# Mutating an antibody Fv against a muconolactone isomerase domain protein

The target is a muconolactone isomerase domain-containing protein from a Dehalococcoidia bacterium.

Target sequence: MASGASRRPYGSLPTSRPGVTGPERGVAGVLFSVRLVSRQPADLDAEAWQGVVAQQLAATKALRDEGKIKAIYRETGSGVLAIFDVTDAAEMDQILAGLPMGRYFSSVSANAIWDMGPALENA

Starting Fv, numbered sequentially along each chain: VH: QVHLQQSGAELLRPGTSVKMSCKASGYTFTVNATGWTKQRPGHGLEWIGDIYFASGHTNYNEKFKGKATLTADKSSSTAYMQFSSLTSEDSAIYYCARDGFIGGAYQPMAYWGQGTSVTVSS VL: DIILTQDELSNPVTSGESVSISCRSSKSLVAGNGYIYLNWFLQRPGQSPQLLIYLASRRASGVSDRFSGSGSGTDFTLEISRVKAEDVGVYYCQQDVQLPYTFGGGTKLEIK

Backbone model:
Amino acid sequence: MASGASRRPYGSLPTSRPGVTGPERGVAGVLFSVRLVSRQPADLDAEAWQGVVAQQLAATKALRDEGKIKAIYRETGSGVLAIFDVTDAAEMDQILAGLPMGRYFSSVSANAIWDMGPALENA
Amino acid sequence: QVHLQQSGAELLRPGTSVKMSCKASGYTFTVNATGWTKQRPGHGLEWIGDIYFASGHTNYNEKFKGKATLTADKSSSTAYMQFSSLTSEDSAIYYCARDGFIGGAYQPMAYWGQGTSVTVSS
Amino acid sequence: DIILTQDELSNPVTSGESVSISCRSSKSLVAGNGYIYLNWFLQRPGQSPQLLIYLASRRASGVSDRFSGSGSGTDFTLEISRVKAEDVGVYYCQQDVQLPYTFGGGTKLEIK
Repeated sequence: MASGASRRPYGSLPTSRPGVTGPERGVAGVLFSVRLVSRQPADLDAEAWQGVVAQQLAATKALRDEGKIKAIYRETGSGVLAIFDVTDAAEMDQILAGLPMGRYFSSVSANAIWDMGPALENA
Repeated sequence: QVHLQQSGAELLRPGTSVKMSCKASGYTFTVNATGWTKQRPGHGLEWIGDIYFASGHTNYNEKFKGKATLTADKSSSTAYMQFSSLTSEDSAIYYCARDGFIGGAYQPMAYWGQGTSVTVSS
Repeated sequence: DIILTQDELSNPVTSGESVSISCRSSKSLVAGNGYIYLNWFLQRPGQSPQLLIYLASRRASGVSDRFSGSGSGTDFTLEISRVKAEDVGVYYCQQDVQLPYTFGGGTKLEIK
């Protein structure tokens, strides 16, 4: 059952298995919970703001397609919550700094997290 | 590779108008704004405004409102800038530039055209 | 409008030496996300501007690690190590934290 799923007792994401296509997925990474809050700035009208949002969505899609975003959700009435899978904190910072909507975020948080699932299974 | 090709040099009379172009070829981040910058000899660089291809929305430096008109043709990946009521103060090199999403990062004004020289004389 | 002020270099630089170029802003360039929206461009003679540094300290793609940016708030520095003939030109700082975007007056680098 779990014999081939992880080489570590806990704190590892068991996403790689023998024979899985996409070998880069097996590289050990760091998970971050990222929360982004923005609102339309006073110096952009609704149509200009939609242009900025379109740029951000395209960038977000590219990050997900590259495997950097593991999950992403709209927090109802607020902003975005995303789970990133990145090499380290420096990569997380580079991604956040490069987001098209960056200057329009009123709040940005990124916290390192780890998957407690294996710990629960062994309890 | 991304390339921005601007229209050729213009020699114009005062009181007329000019419309210059900036065509993108190669792959670009398709929702990027195209910005325009003026450079007169000895005066450095001055931001005129930008246009978002997706929405057609424009932002202008107040100094150029009523003078510059920015438009875009999404199907040909071409941005346009029209100057009206030309004077000798409009003699300059005009650059277009676009942002890029390169190596996982949004980089501002990463791609520049070669410039369009405008000379206004009678 | 945010005003960016750049000092002139007092003397041409000897090839292989290092140089620092300053930029001062009339207002803080720190945005709500905590990042600093100050960019550096090089315009070589007869060429278009080229992005060197964005977000105060990040090198643009393909830019030599001889270029580094630093600063916080309103005072910024571009450092160029082991200056080469290809570095000759005018260096501009530029802010994109708020409209209208603005450039500094430029700093000319010459090699003797």

All structures and binding outcomes here are predicted, not measured.

## Trial 1: VH N59D + VL Y37W + VL L99R

VL Y37 rests against target R103 and hydrogen-bonds to its backbone. VH N59 and VL L99 graze target D43 and L44. Is the predicted effect of these mutations on affinity positive, negative, or null?

Result: Negative.

The variant has no reliable binding pose. Tryptophan lacks tyrosine's hydroxyl and may disturb the fit around target R103, though either new charge could also be responsible.

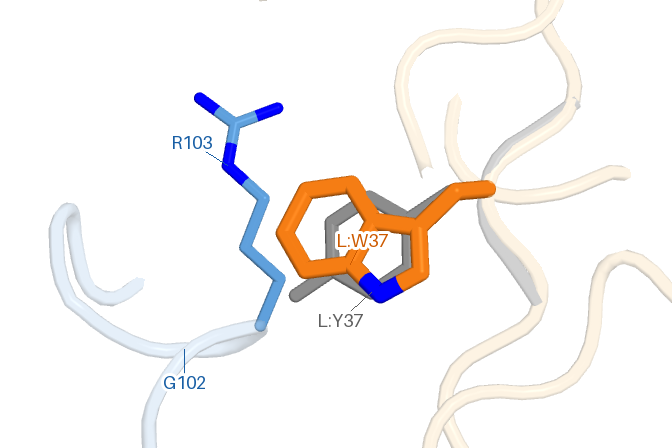
VL Y37W overlaid on the earlier pose by target G102 and R103, with the old side chain gray, the new one orange and target residues blue. In every panel, a dashed line is a polar contact in that particular model; the text follows the consensus of the predictions, so the two can differ.

## Trial 2: VH N32L + VH Y106T + VL N33Y

VH N32 brushes target Q55. VH Y106 lies on target G98 and P100, bonding backbone to backbone with G98, while VL N33 hydrogen-bonds to the backbone of target G102. Is this combination predicted to be deleterious to binding?

Result: Yes, strongly deleterious.

The Fv cannot be placed with confidence. A tyrosine ring may be too large for the spot beside target G102, but the mutations' effects cannot be separated.

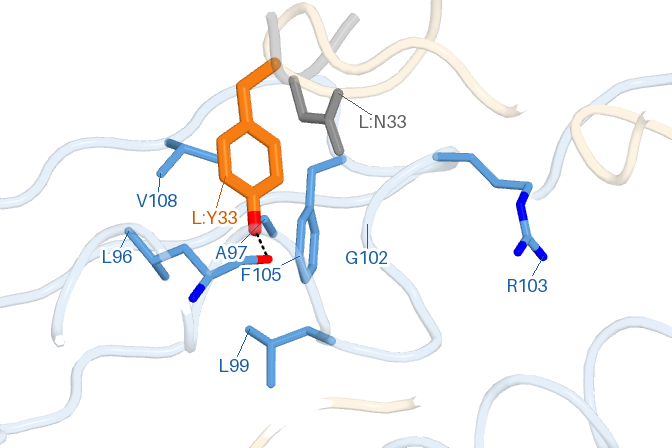
VL N33Y with target residues including L96, A97, G102 and R103.

## Trial 3: VH A105S

VH A105, in CDR-H3, makes only glancing contact with target Q94 and G98. Is serine here expected to harm binding?

Result: No, it is likely beneficial, and it is carried forward.

Serine touches the same residues just as lightly. Elsewhere, VH H57 gains contact with target E47 and VH F101 with target A62, while VL R58 loses its hydrogen bond to target Q94. The benefit may come from a small shift in how the Fv sits.

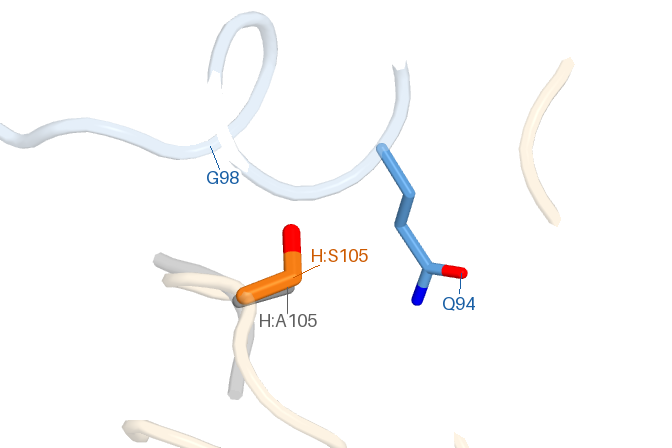
VH A105S with target Q94 and G98.

## Trial 4: VH N32K + VH Y52R + VL G32R

VH Y52 covers G51 and V52 on a target helix. VH N32 skims target Q55, and VL G32 skims target R103 and F105. What do these positive charges do to predicted binding?

Result: It becomes much weaker.

No dependable pose emerges. Arginine is plausibly a poor substitute for a ring on a nonpolar patch, and VL R32 may also repel target R103.

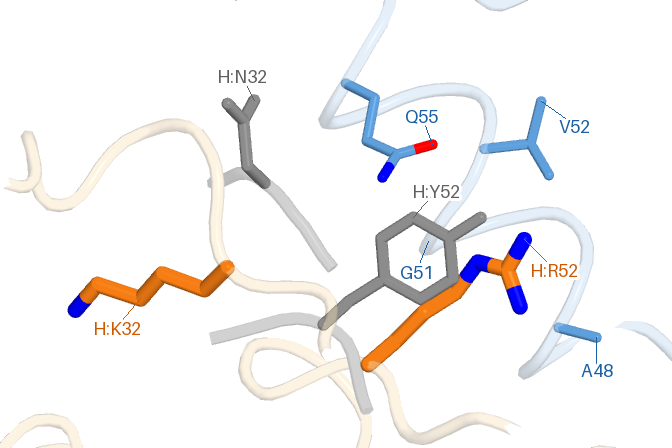
VH Y52R and VH N32K with target A48, G51, V52 and Q55.

## Trial 5: VH Y52F + VH T58A + VH Y106L

VH Y52 sits on target G51 and V52, and VH T58 has no lasting target contact. VH Y106 holds the backbone of target G98 and leans on P100. Is this variant predicted to bind more tightly than the best design so far?

Result: Yes, more tightly. All three mutations stay.

VH F52 also reaches target Q55, and VH L106 keeps the backbone bond while covering target G98 and P100. VH V31 meets target Q55, and VH S105 and VL Y54 gain hydrogen bonds to target Q94, although VL Y35 loses its bond to the backbone of target D93. Both tyrosine sites seem content with nonpolar side chains, but no single mutation can take the credit.

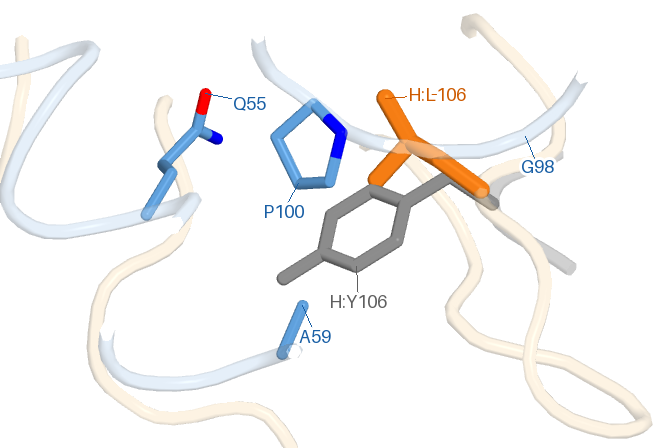
VH Y106L with target Q55, A59, G98 and P100.

## Trial 6: VH N32D

VH N32 now hydrogen-bonds to target Q55. Is the aspartate variant predicted to bind more strongly?

Result: No, it appears to bind far more weakly.

The pose becomes uncertain. Aspartate has nearly the same shape but is charged and cannot donate a side-chain hydrogen bond, suggesting that this site prefers a neutral amide.

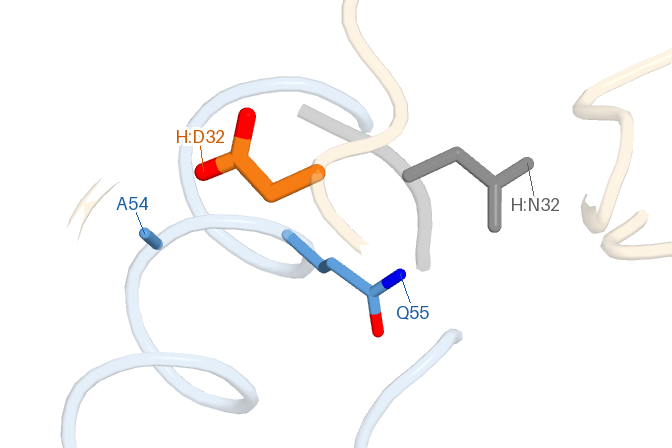
VH N32D with target A54 and Q55.

## Trial 7: VL Y54F + VL L99T

The framework residue VL Y54 hydrogen-bonds to target Q94. VL L99 touches target L44 and bonds through its backbone to target D43. Is the modelled effect on affinity positive, negative, or null?

Result: Essentially null, and neither mutation is kept.

Without the hydroxyl, VL F54 has no steady contact, while VL T99 adds hydrogen bonds to target D43. VL R58 also lets go of target Q94. Gains and losses may cancel.

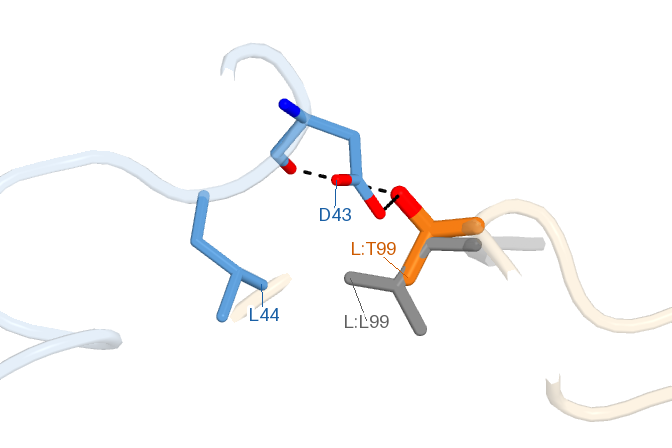
VL L99T with target D43 and L44.

## Trial 8: VH G104V + VL G32P + VL Y37F

VH G104 grazes target L63 and I95, and VL G32 grazes target R103, F105 and S106. VL Y37 bonds to the backbone of target R103. Are these mutations predicted to be deleterious?

Result: Yes, severely.

There is no trustworthy pose to inspect. Phenylalanine cannot make tyrosine's side-chain hydrogen bond, and replacing either glycine could crowd or reshape a loop.

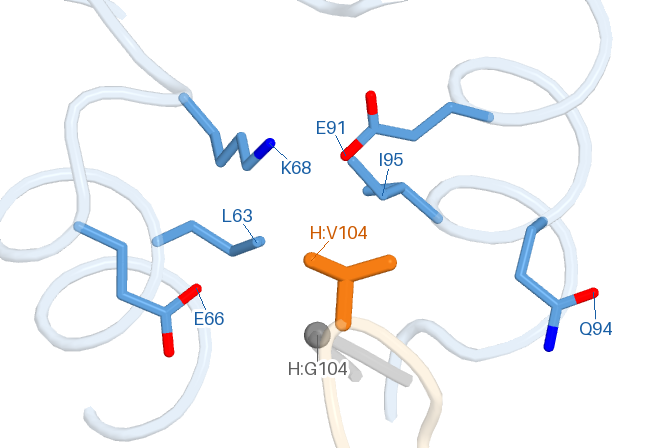
VH G104V overlaid on the earlier pose, with target residues including L63, Q94 and I95.

## Trial 9: VH I102S

VH I102 lies in CDR-H3 and makes no consistent contact with the target. Is a small polar replacement expected to harm binding?

Result: Yes, it is likely very harmful.

The complex is no longer confidently modelled. Target contacts do not explain why, so an indirect effect on the loop in this particular sequence is one possibility.

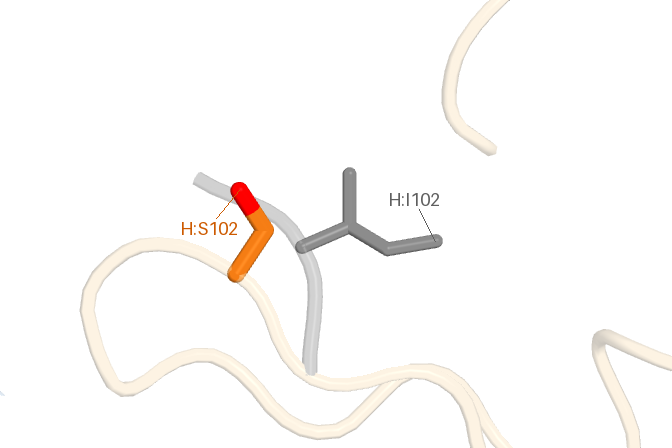
VH I102S, with no target residue near enough to draw.

## Trial 10: VH F29Y + VL L55Y + VL D96L

VH F29 rests on target A58 and A59, and VL L55 on target A97. VL D96 holds target R103 through a salt bridge and a backbone hydrogen bond. What is the consequence for predicted binding?

Result: It becomes far weaker.

No reliable pose is found. Leucine cannot balance the charge of target R103, a plausible cause, although either new tyrosine may contribute.

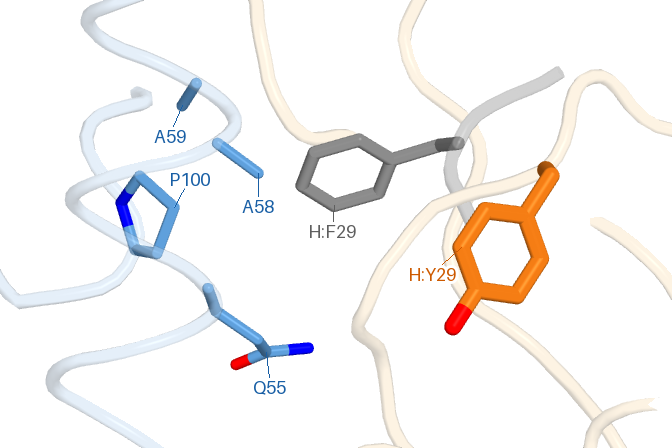
VH F29Y overlaid on the earlier pose, with target Q55, A58, A59 and P100.

## Trial 11: VH A54V + VH N59W + VL R58L

VH A54 has no regular target partner, and VH N59 just reaches target A48. VL R58 forms a salt bridge with target D93, hydrogen-bonds to Q94 and touches A97. Is this variant expected to bind more tightly than the best design so far?

Result: No, less tightly.

VH W59 settles on target A48, but VL L58 only brushes target Q94. Hydrogen bonds from VH S105, VL Y35 and VL Y54 to target D93 and Q94 also disappear. The added packing probably fails to repay these polar losses.

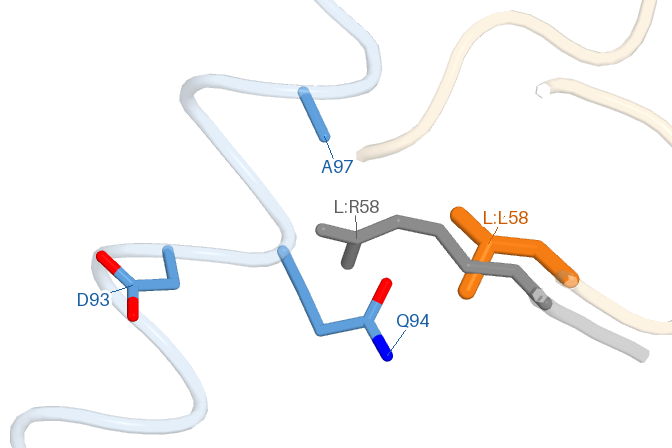
VL R58L with target D93, Q94 and A97.

## Trial 12: VH I102S + VH Q107I + VL V97L

Neither VH I102 nor VH Q107 steadily contacts the target, and VL V97 lightly touches target R103. Is the variant predicted to bind more strongly?

Result: Yes, it appears to, and it becomes the best design so far.

The new side chains add no direct contacts. VH H57 gains a hydrogen bond to target D45 and VL Y35 regains the backbone of target D93, while bonds to target Q94 are lost. VH I102S was very damaging alone, so its effect seems to depend on its companions, perhaps through loop packing.

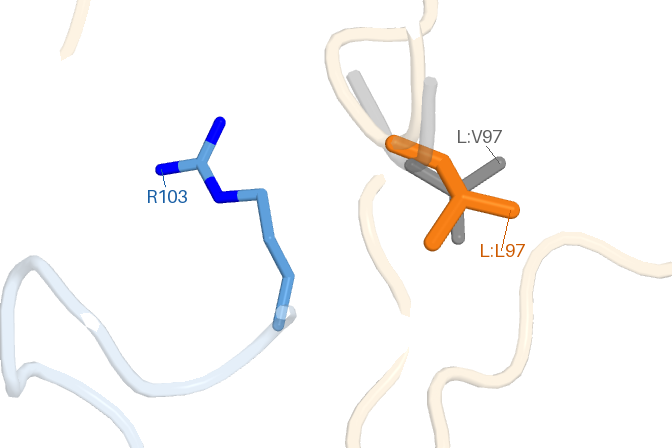
VL V97L with target R103.

## Trial 13: VH T30P + VH G100S

VH T30 in CDR-H1 and VH G100 in CDR-H3 both lack lasting target contacts. Is the computed effect on affinity positive, negative, or null?

Result: Positive. Both mutations are carried forward.

Neither new residue engages the target, and VH N32 loses its hydrogen bond to target Q55, so contacts do not explain the gain. Adding proline and removing glycine both restrict the backbone, which might steady the loops.

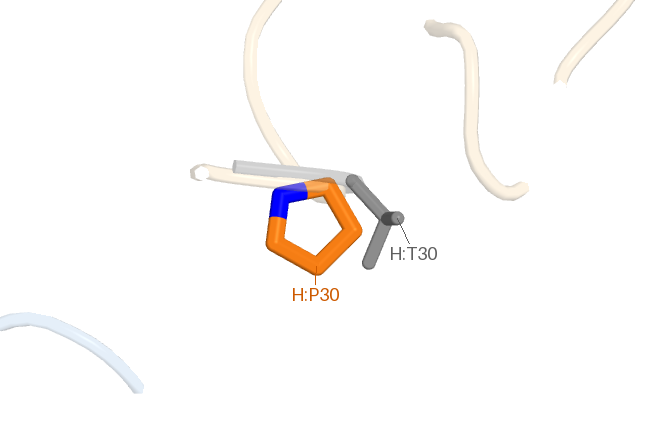
VH T30P, with no target residue near enough to draw.

## Trial 14: VL G32N

VL G32, in CDR-L1, skims target R103, F105 and S106. Is asparagine predicted to be deleterious here?

Result: Yes, deleterious.

VL N32 still grazes target F105 and S106 but no longer R103. That small change explains little, though glycine's backbone freedom may suit this loop.

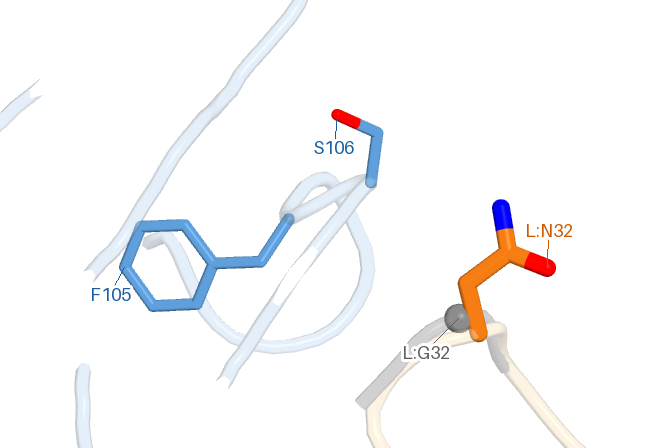
VL G32N with target F105 and S106.

## Trial 15: VH N32V + VL N33L + VL Y37L

VH N32 lightly touches target Q55. VL N33 and VL Y37 hydrogen-bond to the backbone of target G102 and R103, respectively. Are nonpolar replacements expected to harm binding?

Result: Yes, they are likely very harmful.

The Fv has no convincing placement. None of the new side chains can hydrogen-bond, so the target's backbone may be left without partners. Losing the amide of VH N32 could matter too.

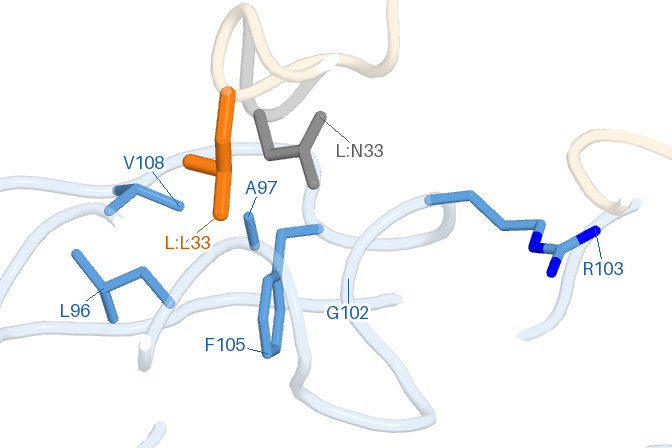
VL N33L with target residues including L96, A97, G102 and R103.

## Trial 16: VH F29Y + VH A33I + VH S55T

VH F29 lies against target A58, VH A33 brushes target Q55, and VH S55 has no steady contact. What happens to predicted binding?

Result: It becomes weaker.

VH I33 presses on target Q55 and VH F52 gains target A54, but VH Y29 loses its footing and the salt bridge from VL D96 to target R103 breaks. The added hydroxyl may suit the alanine patch poorly, though it is not tested alone.

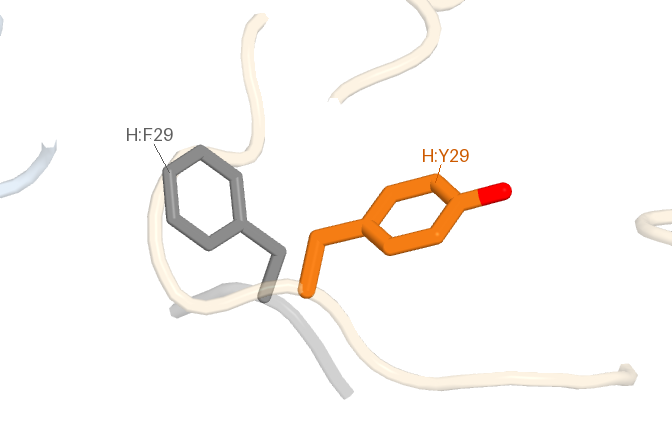
VH F29Y, with the old binder overlaid on the new pose and no target residue near enough to draw.

## Trial 17: VH A54P + VH L106I + VL G32N

VH A54 makes no lasting contact. VH L106 bonds to the backbone of target G98 and rests on P100, while VL G32 skims target R103, F105 and S106. Is this variant predicted to bind more tightly than the best design so far?

Result: No, about as tightly, so it is not kept.

VH I106 preserves leucine's contacts, while VL Y101 loses its hydrogen bond to target R103. Because VL G32N hurt alone, one or both VH mutations may offset it.

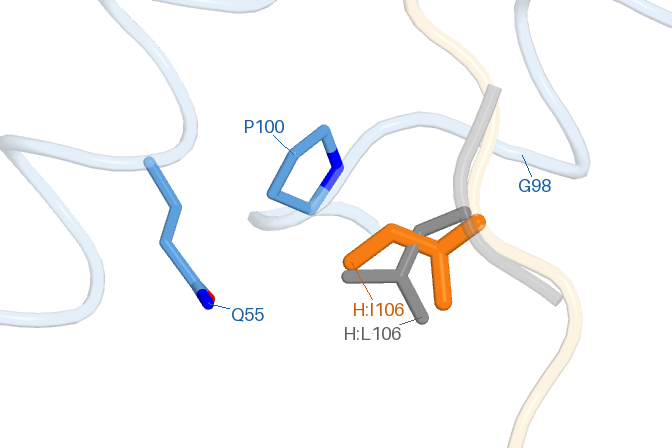
VH L106I with target Q55, G98 and P100.

## The final design

The overall best comes from trial 13 and carries VH T30P + Y52F + T58A + G100S + I102S + A105S + Y106L + Q107I, together with VL V97L. It is predicted to bind far better than the starting Fv, and its interface is confidently modelled.

Final sequence: VH: QVHLQQSGAELLRPGTSVKMSCKASGYTFPVNATGWTKQRPGHGLEWIGDIFFASGHANYNEKFKGKATLTADKSSSTAYMQFSSLTSEDSAIYYCARDSFSGGSLIPMAYWGQGTSVTVSS VL: DIILTQDELSNPVTSGESVSISCRSSKSLVAGNGYIYLNWFLQRPGQSPQLLIYLASRRASGVSDRFSGSGSGTDFTLEISRVKAEDVGVYYCQQDLQLPYTFGGGTKLEIK

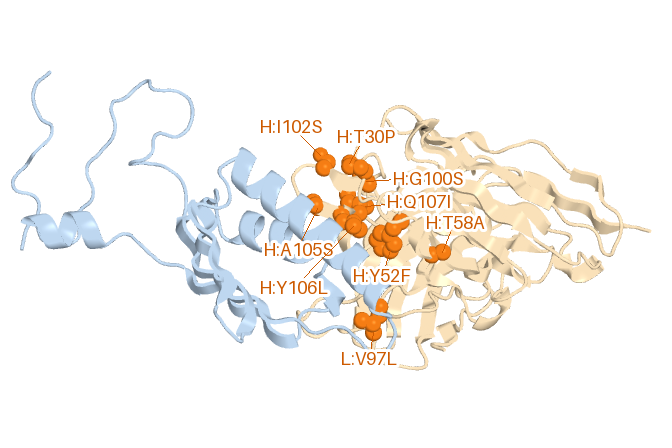
The final complex, with the target pale blue, the binder pale orange and side chains that differ from the start as orange spheres.

## What this target wants from a binder

The predictions favor polar partners from the light chain. Target R103 takes an acid at VL D96 and hydrogen bonds from VL Y37 and VL Y101, while the backbone of target G102 takes the small amide of VL N33. Target D93 pairs with the positive charge of VL R58 and with VL Y35. Hydrogen bonds to target Q94 appear dispensable.

From the heavy chain, they favor mostly nonpolar packing: VH F29, V31, F52 and F101 along the target helix from G51 to A59, and leucine or isoleucine at VH 106 against target P100, with its backbone bonded to target G98. VH H57 and the backbone of VL L99 add hydrogen bonds to target D45 and D43, respectively.

The predictions argue for keeping asparagine at VH 32 and, less firmly, glycine at VL 32. They also disfavor replacing VH F29 or VL N33, Y37, R58 or D96, and putting arginine at VH 52, although that evidence comes from combined mutations. Most predicted gains involve loop residues with little or no target contact, and these are best judged in context, since a mutation that fails alone can be part of a better design.